Engineer: An aspartate in a loop marks this site on the DUF2187 domain-containing protein from Ligilactobacillus. The binder is an antibody Fv.

The target sequence is: MDLRPYWGKNVIVTDVDNIIYRGFVTAVTIPGDSDDNCYEIDLIRTKQYRDGYFTLTEYEIKSIELDPDKEDLCESK

The starting design is: VH: QVQLQESGPGLVKPSETLSLTCTVSGYSISGGYNWNWIRQPFGKGLEWMGYIDGNSNTVFNPSLKNRVTISRDTSKNQFSLKLSSVTAADTAVYYCARESKSGVIVYWGQGTTVTVSS VL: DIQMTQSPSSLSASVGDRVTITCRASQDIGVYLNWYQQKPGKAPKLLIYYADDLYSGVPSRFSGSGSGTDYTFTISSLQPEDIATYFCQQHYSSRRTFGGGTKLEIK

Analyst: All structures and outcomes here are computed, and none is confirmed by experiment. Numbering runs sequentially along each chain and follows no antibody scheme.

Engineer: The first round is light-chain Y55V. This CDR-L2 tyrosine hydrogen-bonds to the backbone of target D17 and lies against target N18 and I19. What do you anticipate for binding?

Analyst: A large predicted decline. The variant has no reliable placement on the target. Valine lacks both the hydroxyl and the ring, so it probably cannot replace those contacts.

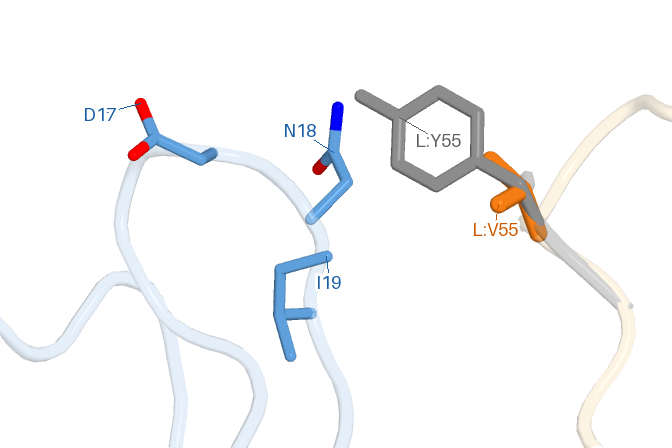
Light-chain Y55V is laid onto the earlier pose near target D17, N18 and I19, with the old side chain gray, the new one orange and target residues blue. Throughout, dashed lines are the polar contacts of just the one model drawn; only those that persist from model to model count as bonds in the text.

Engineer: How does heavy-chain G31L affect affinity? The glycine, in CDR-H1, has no stable target contact.

Analyst: No discernible effect is predicted, so the parent sequence, the best design so far, stays. Leucine makes no stable contact either, and light-chain S56 loses touch with target N18.

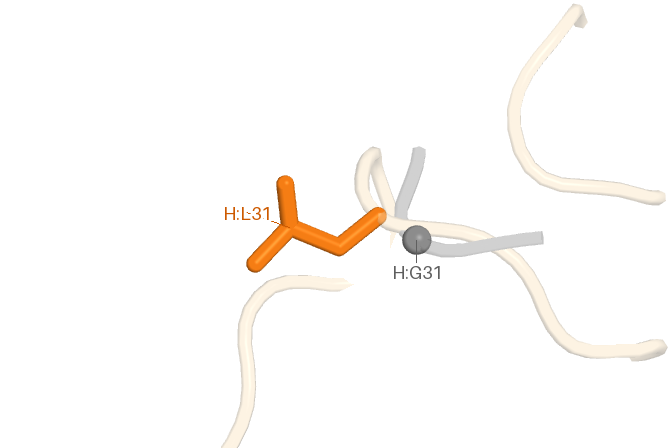
Heavy-chain G31L is shown with no target residue close enough to draw.

Engineer: Heavy-chain I29, in the same loop, also lacks a lasting contact. Is I29L worth synthesizing for tighter binding?

Analyst: Likely yes. Predicted binding improves, and this becomes the parent sequence. The leucine stays off the target, but three CDR-H3 contacts appear: heavy-chain K101, V106 and Y107 meet target L56, I19 and D17, respectively. The edit may act indirectly, by adjusting how the loops sit.

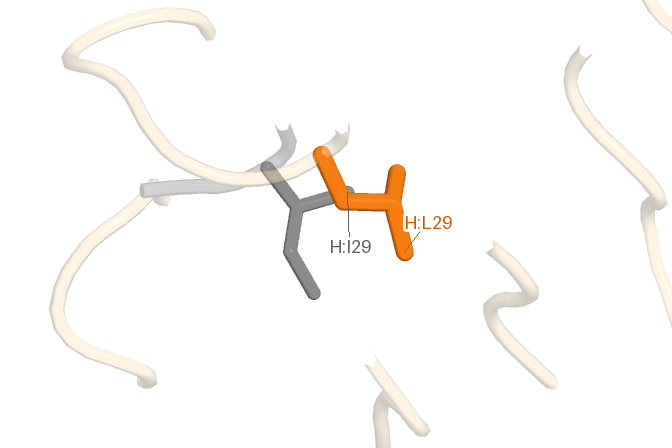
Heavy-chain I29L is shown with no target residue in drawing range.

Engineer: What would you expect from heavy-chain S100R/V104I? In CDR-H3, the serine rests against target D17 and the valine against target I19.

Analyst: A decline in modelled binding. The arginine forms salt bridges with target D15, D17 and E60, the isoleucine keeps the valine's contact, and heavy-chain Y33 gains a hydrogen bond to target D17. However, heavy-chain K101 loses its packing against target F54, L56 and E60. The arginine may crowd its neighbor, though neither edit is tested alone.

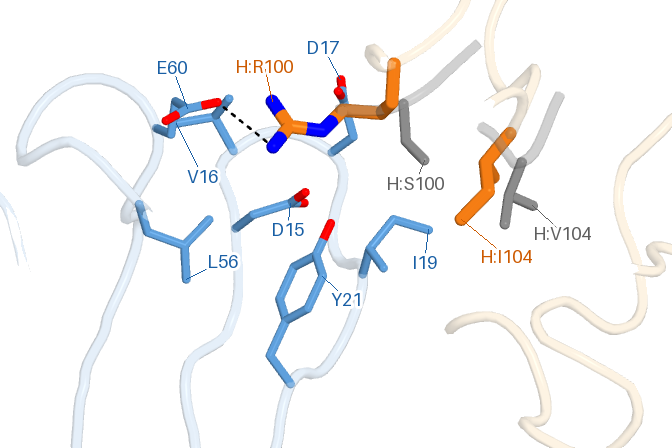
Heavy-chain S100R/V104I is shown with target residues including D15, D17, I19 and E60.

Engineer: Evaluate light-chain Y55G, which removes the side chain that touches target D17, N18 and I19.

Analyst: Predicted affinity decreases. Glycine holds no consistent contact, which suggests that the tyrosine's hydrogen bond or packing matters.

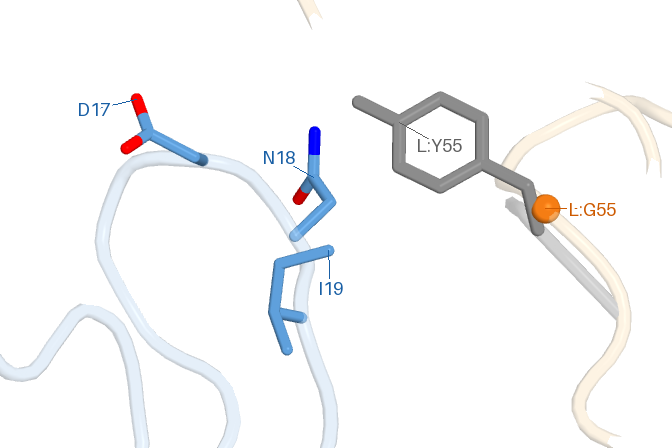
Light-chain Y55G is shown beside target D17, N18 and I19.

Engineer: Is light-chain Y55L worth making? Leucine replaces the same ring against target N18 and I19.

Analyst: No, it is predicted to bind far worse, and no dependable pose emerges. Hydrophobic bulk alone apparently cannot stand in for tyrosine. The contacts do not explain why leucine and valine fare worse than glycine.

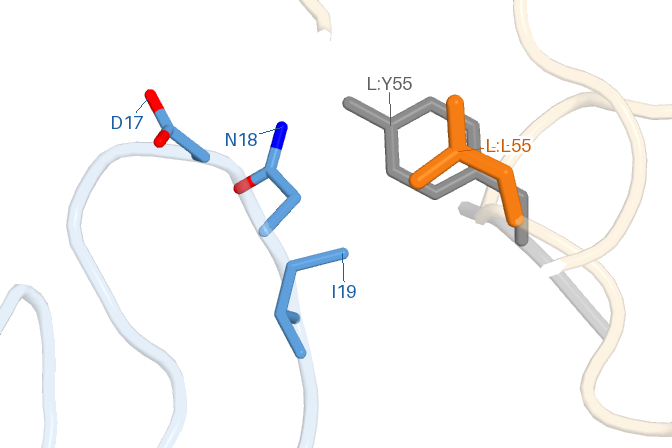
Light-chain Y55L is shown beside target D17, N18 and I19.

Engineer: Heavy-chain K101 lies against target F54 and L56, hydrogen-bonds to the backbone of target T55 and forms a salt bridge with target E60. What do you anticipate from K101N?

Analyst: Weaker predicted binding. Asparagine manages only a hydrogen bond to target E60, and heavy-chain V106 comes away from target I19. Lysine probably suits this spot because its long carbon chain packs while its charged tip pairs with the acid.

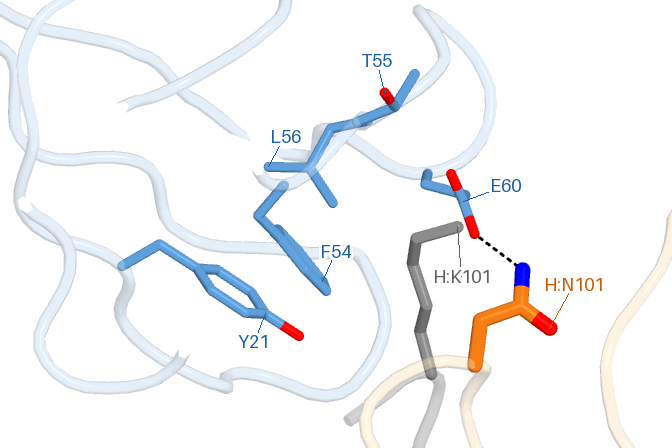
Heavy-chain K101N is shown with target Y21, F54, T55, L56 and E60.

Engineer: Assess heavy-chain V106A/light-chain V31A. These valines touch target I19 and K47, respectively.

Analyst: Computed affinity falls. The heavy-chain alanine only grazes target D17, and the light-chain one has no stable contact. Light-chain Y50 loses its backbone hydrogen bond to target K47, and contacts with target L56 and N18 also go. Alanine may be too small, but the two edits cannot be separated.

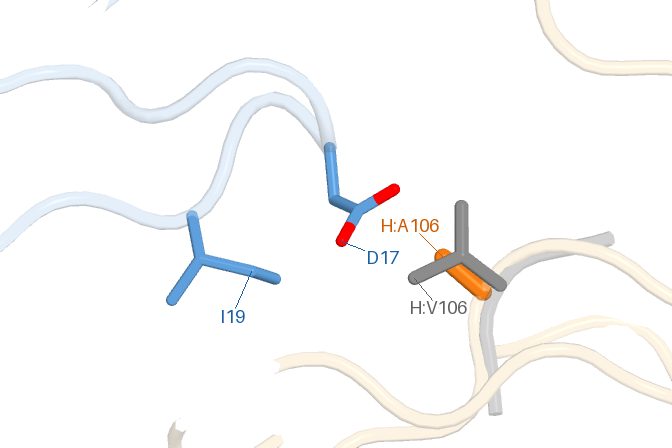
Heavy-chain V106A is shown with target D17 and I19.

Engineer: Does heavy-chain S56G merit synthesis? This CDR-H2 serine has no regular contact with the target.

Analyst: Probably not, as predicted binding looks unchanged. Glycine makes no regular contact either, and the edit is not kept.

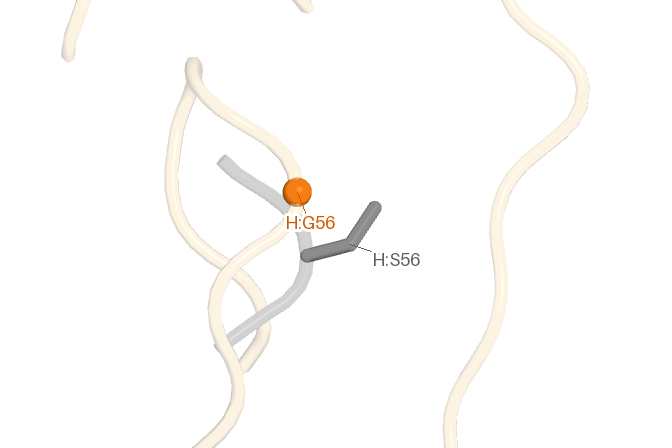
Heavy-chain S56G is shown with no target residue near enough to draw.

Engineer: This round repeats heavy-chain G31L, now on the parent sequence carrying heavy-chain I29L. The glycine still has no stable contact. What do you expect?

Analyst: An improvement in predicted binding, and the edit joins the parent sequence. The contacts do not explain it: leucine stays off the target, and heavy-chain K101 loses touch with target L56. Since the same edit is neutral in the starting design, its effect may depend on the nearby heavy-chain L29.

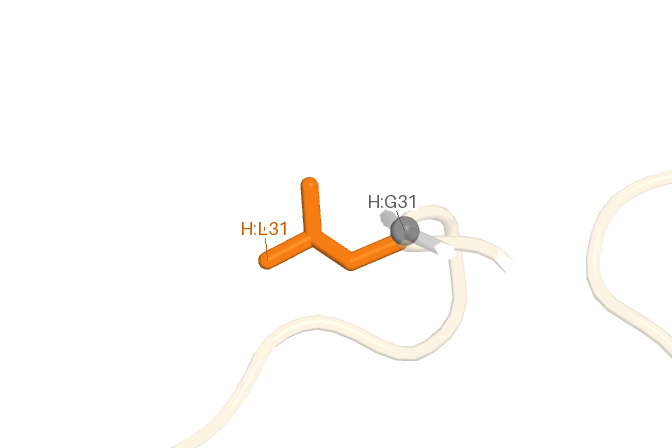
Heavy-chain G31L is shown with no target residue in drawing range.

Engineer: Evaluate light-chain Y49V/D52T. The framework tyrosine sits against target I19 and hydrogen-bonds to the backbone of target I20. The CDR-L2 aspartate forms a salt bridge with target K47.

Analyst: Modelled affinity decreases. Valine keeps the packing without the hydrogen bond, and threonine reduces the salt bridge to a hydrogen bond. Heavy-chain V106 also leaves target I19. Either weakened polar interaction could contribute.

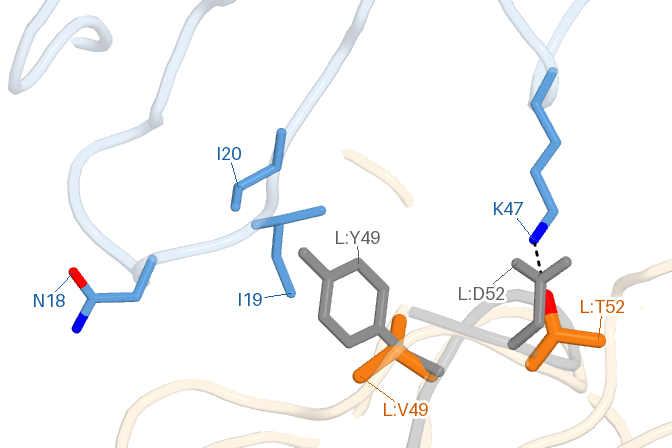
Light-chain Y49V/D52T is shown with target N18, I19, I20 and K47.

Engineer: Is light-chain Y32N/S56Y worth synthesizing? The CDR-L1 tyrosine hydrogen-bonds to the backbone of target Q48, and the CDR-L2 serine touches target N18.

Analyst: Likely yes. It is predicted to bind better, and both edits enter the parent sequence. The asparagine has no lasting contact, while the new tyrosine rests on target N18. Its ring may cover that residue more fully, but this round cannot credit either edit alone.

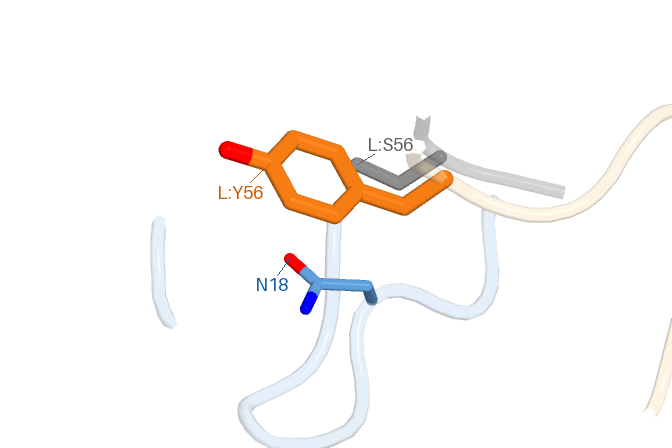
Light-chain S56Y is shown beside target N18.

Engineer: What do you anticipate from heavy-chain W35I/light-chain N32Y? Neither current residue holds a contact with the target.

Analyst: Essentially no change in predicted binding, so the parent sequence stands. The isoleucine stays off the target, and the restored tyrosine regains its hydrogen bond to the backbone of target Q48. That bond seems to add little, unless the heavy-chain edit offsets it.

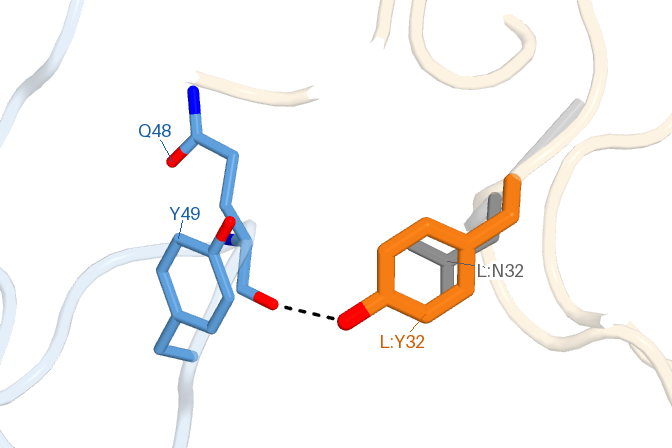
Light-chain N32Y is shown with target Q48 and Y49.

Engineer: Assess heavy-chain Y27E/light-chain Y55W. The first tyrosine, in CDR-H1, just brushes target V16. The second is the one contacting target D17, N18 and I19.

Analyst: Predicted affinity drops sharply, and the binder has no trustworthy pose. Tryptophan may be too bulky and lacks the hydroxyl, while glutamate may be repelled by the nearby target aspartates. Either could be responsible.

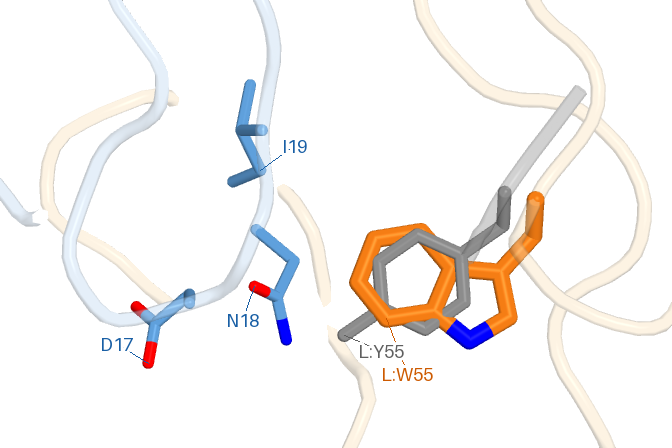
Light-chain Y55W is shown beside target D17, N18 and I19.

Engineer: Light-chain Y56 rests on target N18. Is the reversion Y56S worth making for tighter binding?

Analyst: Probably not. Computed binding is about the same, and the parent sequence keeps tyrosine. Serine touches target N18 too, so the ring seems dispensable, and the contacts leave the gain from light-chain Y32N/S56Y unexplained.

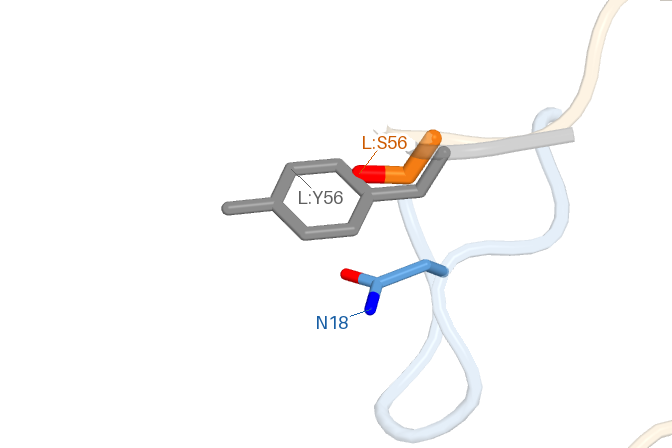
Light-chain Y56S is shown beside target N18.

Engineer: What would heavy-chain R98I/light-chain V31I do? The CDR-H3 arginine forms a salt bridge with target D17, and the CDR-L1 valine lies against target K47.

Analyst: Binding is expected to decline. Heavy-chain I98 has no stable contact, although heavy-chain Y27 picks up a hydrogen bond to target D17. Light-chain I31 still meets target K47, but light-chain Y50 loses its backbone hydrogen bond there. The missing salt bridge is a plausible cause, though it is not isolated.

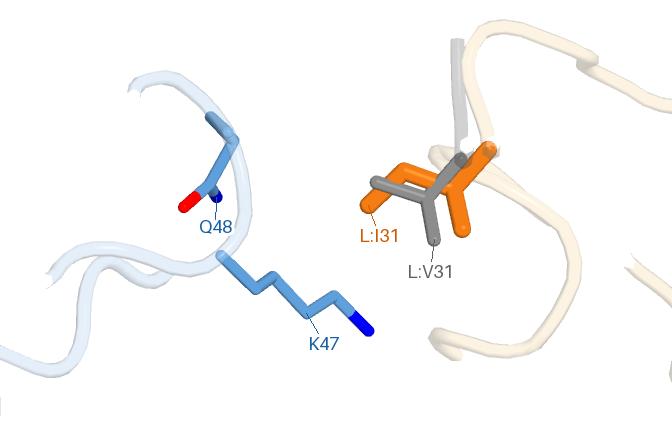
Light-chain V31I is shown with target K47 and Q48.

Engineer: Evaluate heavy-chain Y27F/light-chain D52Q. The tyrosine grazes target V16, and the aspartate pairs with target K47.

Analyst: Modelled affinity falls steeply. Phenylalanine keeps the faint contact, but glutamine lets go of target K47. Hydrogen bonds from light-chain Y50 to target K47 and from heavy-chain Y107 to target D17 also vanish, despite new packing at target I19 and E60. Both variants that remove this aspartate fare worse, which suggests that its charge matters, but each carries a second edit.

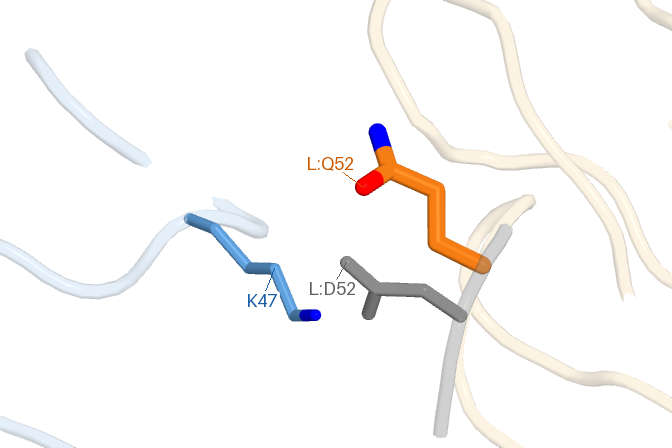
Light-chain D52Q is shown beside target K47.

Engineer: Heavy-chain Y107 both hydrogen-bonds to target D17 and lies against it. Is Y107P worth synthesizing?

Analyst: No, it is predicted to bind far worse. Proline scarcely reaches target D17, and new contacts elsewhere with target K47, Y49 and E60 do not compensate. Losing the tyrosine's contacts is the likely cost, and proline may also distort CDR-H3.

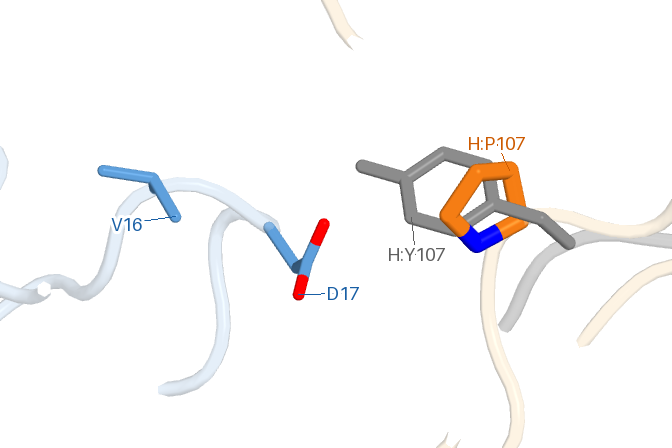
Heavy-chain Y107P is shown with target V16 and D17.

Engineer: Which design is best overall?

Analyst: The parent sequence carrying heavy-chain I29L/G31L and light-chain Y32N/S56Y. It is predicted to bind far better than the starting design, with moderate confidence in the modelled interface.

Its sequence is: VH: QVQLQESGPGLVKPSETLSLTCTVSGYSLSLGYNWNWIRQPFGKGLEWMGYIDGNSNTVFNPSLKNRVTISRDTSKNQFSLKLSSVTAADTAVYYCARESKSGVIVYWGQGTTVTVSS VL: DIQMTQSPSSLSASVGDRVTITCRASQDIGVNLNWYQQKPGKAPKLLIYYADDLYYGVPSRFSGSGSGTDYTFTISSLQPEDIATYFCQQHYSSRRTFGGGTKLEIK

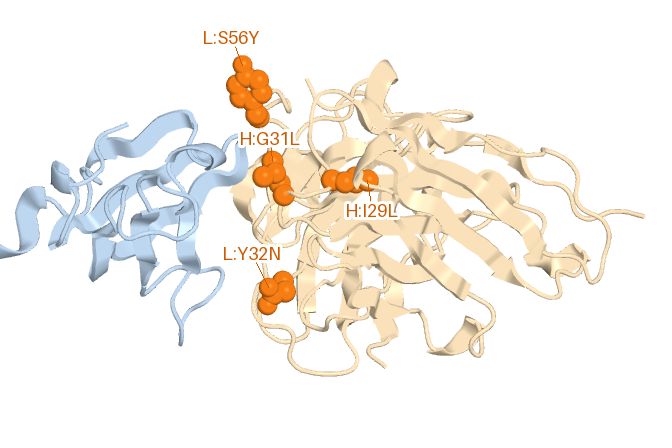
The final complex shows the target in pale blue and the binder in pale orange, with side chains that differ from the start as orange spheres.

Engineer: What does this target want from a binder?

Analyst: The predictions favor surrounding target D17 with a positive charge at heavy-chain R98 and hydrogen-bonding rings at heavy-chain Y107 and light-chain Y55. Nearby, target I19 takes hydrophobic cover from heavy-chain V104 and V106 and light-chain Y49 and Y55. Complementary charges hold the rest of the site: the long heavy-chain K101 lies along target F54 and reaches target E60, while acidic light-chain D52 and D53 meet target K47. Single edits support light-chain Y55 and heavy-chain K101 and Y107 most directly, and the others rest on paired edits or contacts alone.

The predictions also favor leucines together at heavy-chain positions 29 and 31, outside the direct contacts. They argue against replacing light-chain Y55, putting proline at heavy-chain 107 or removing the charged partners. Extra salt bridges do not guarantee better predicted binding, particularly when existing packing is lost along the way.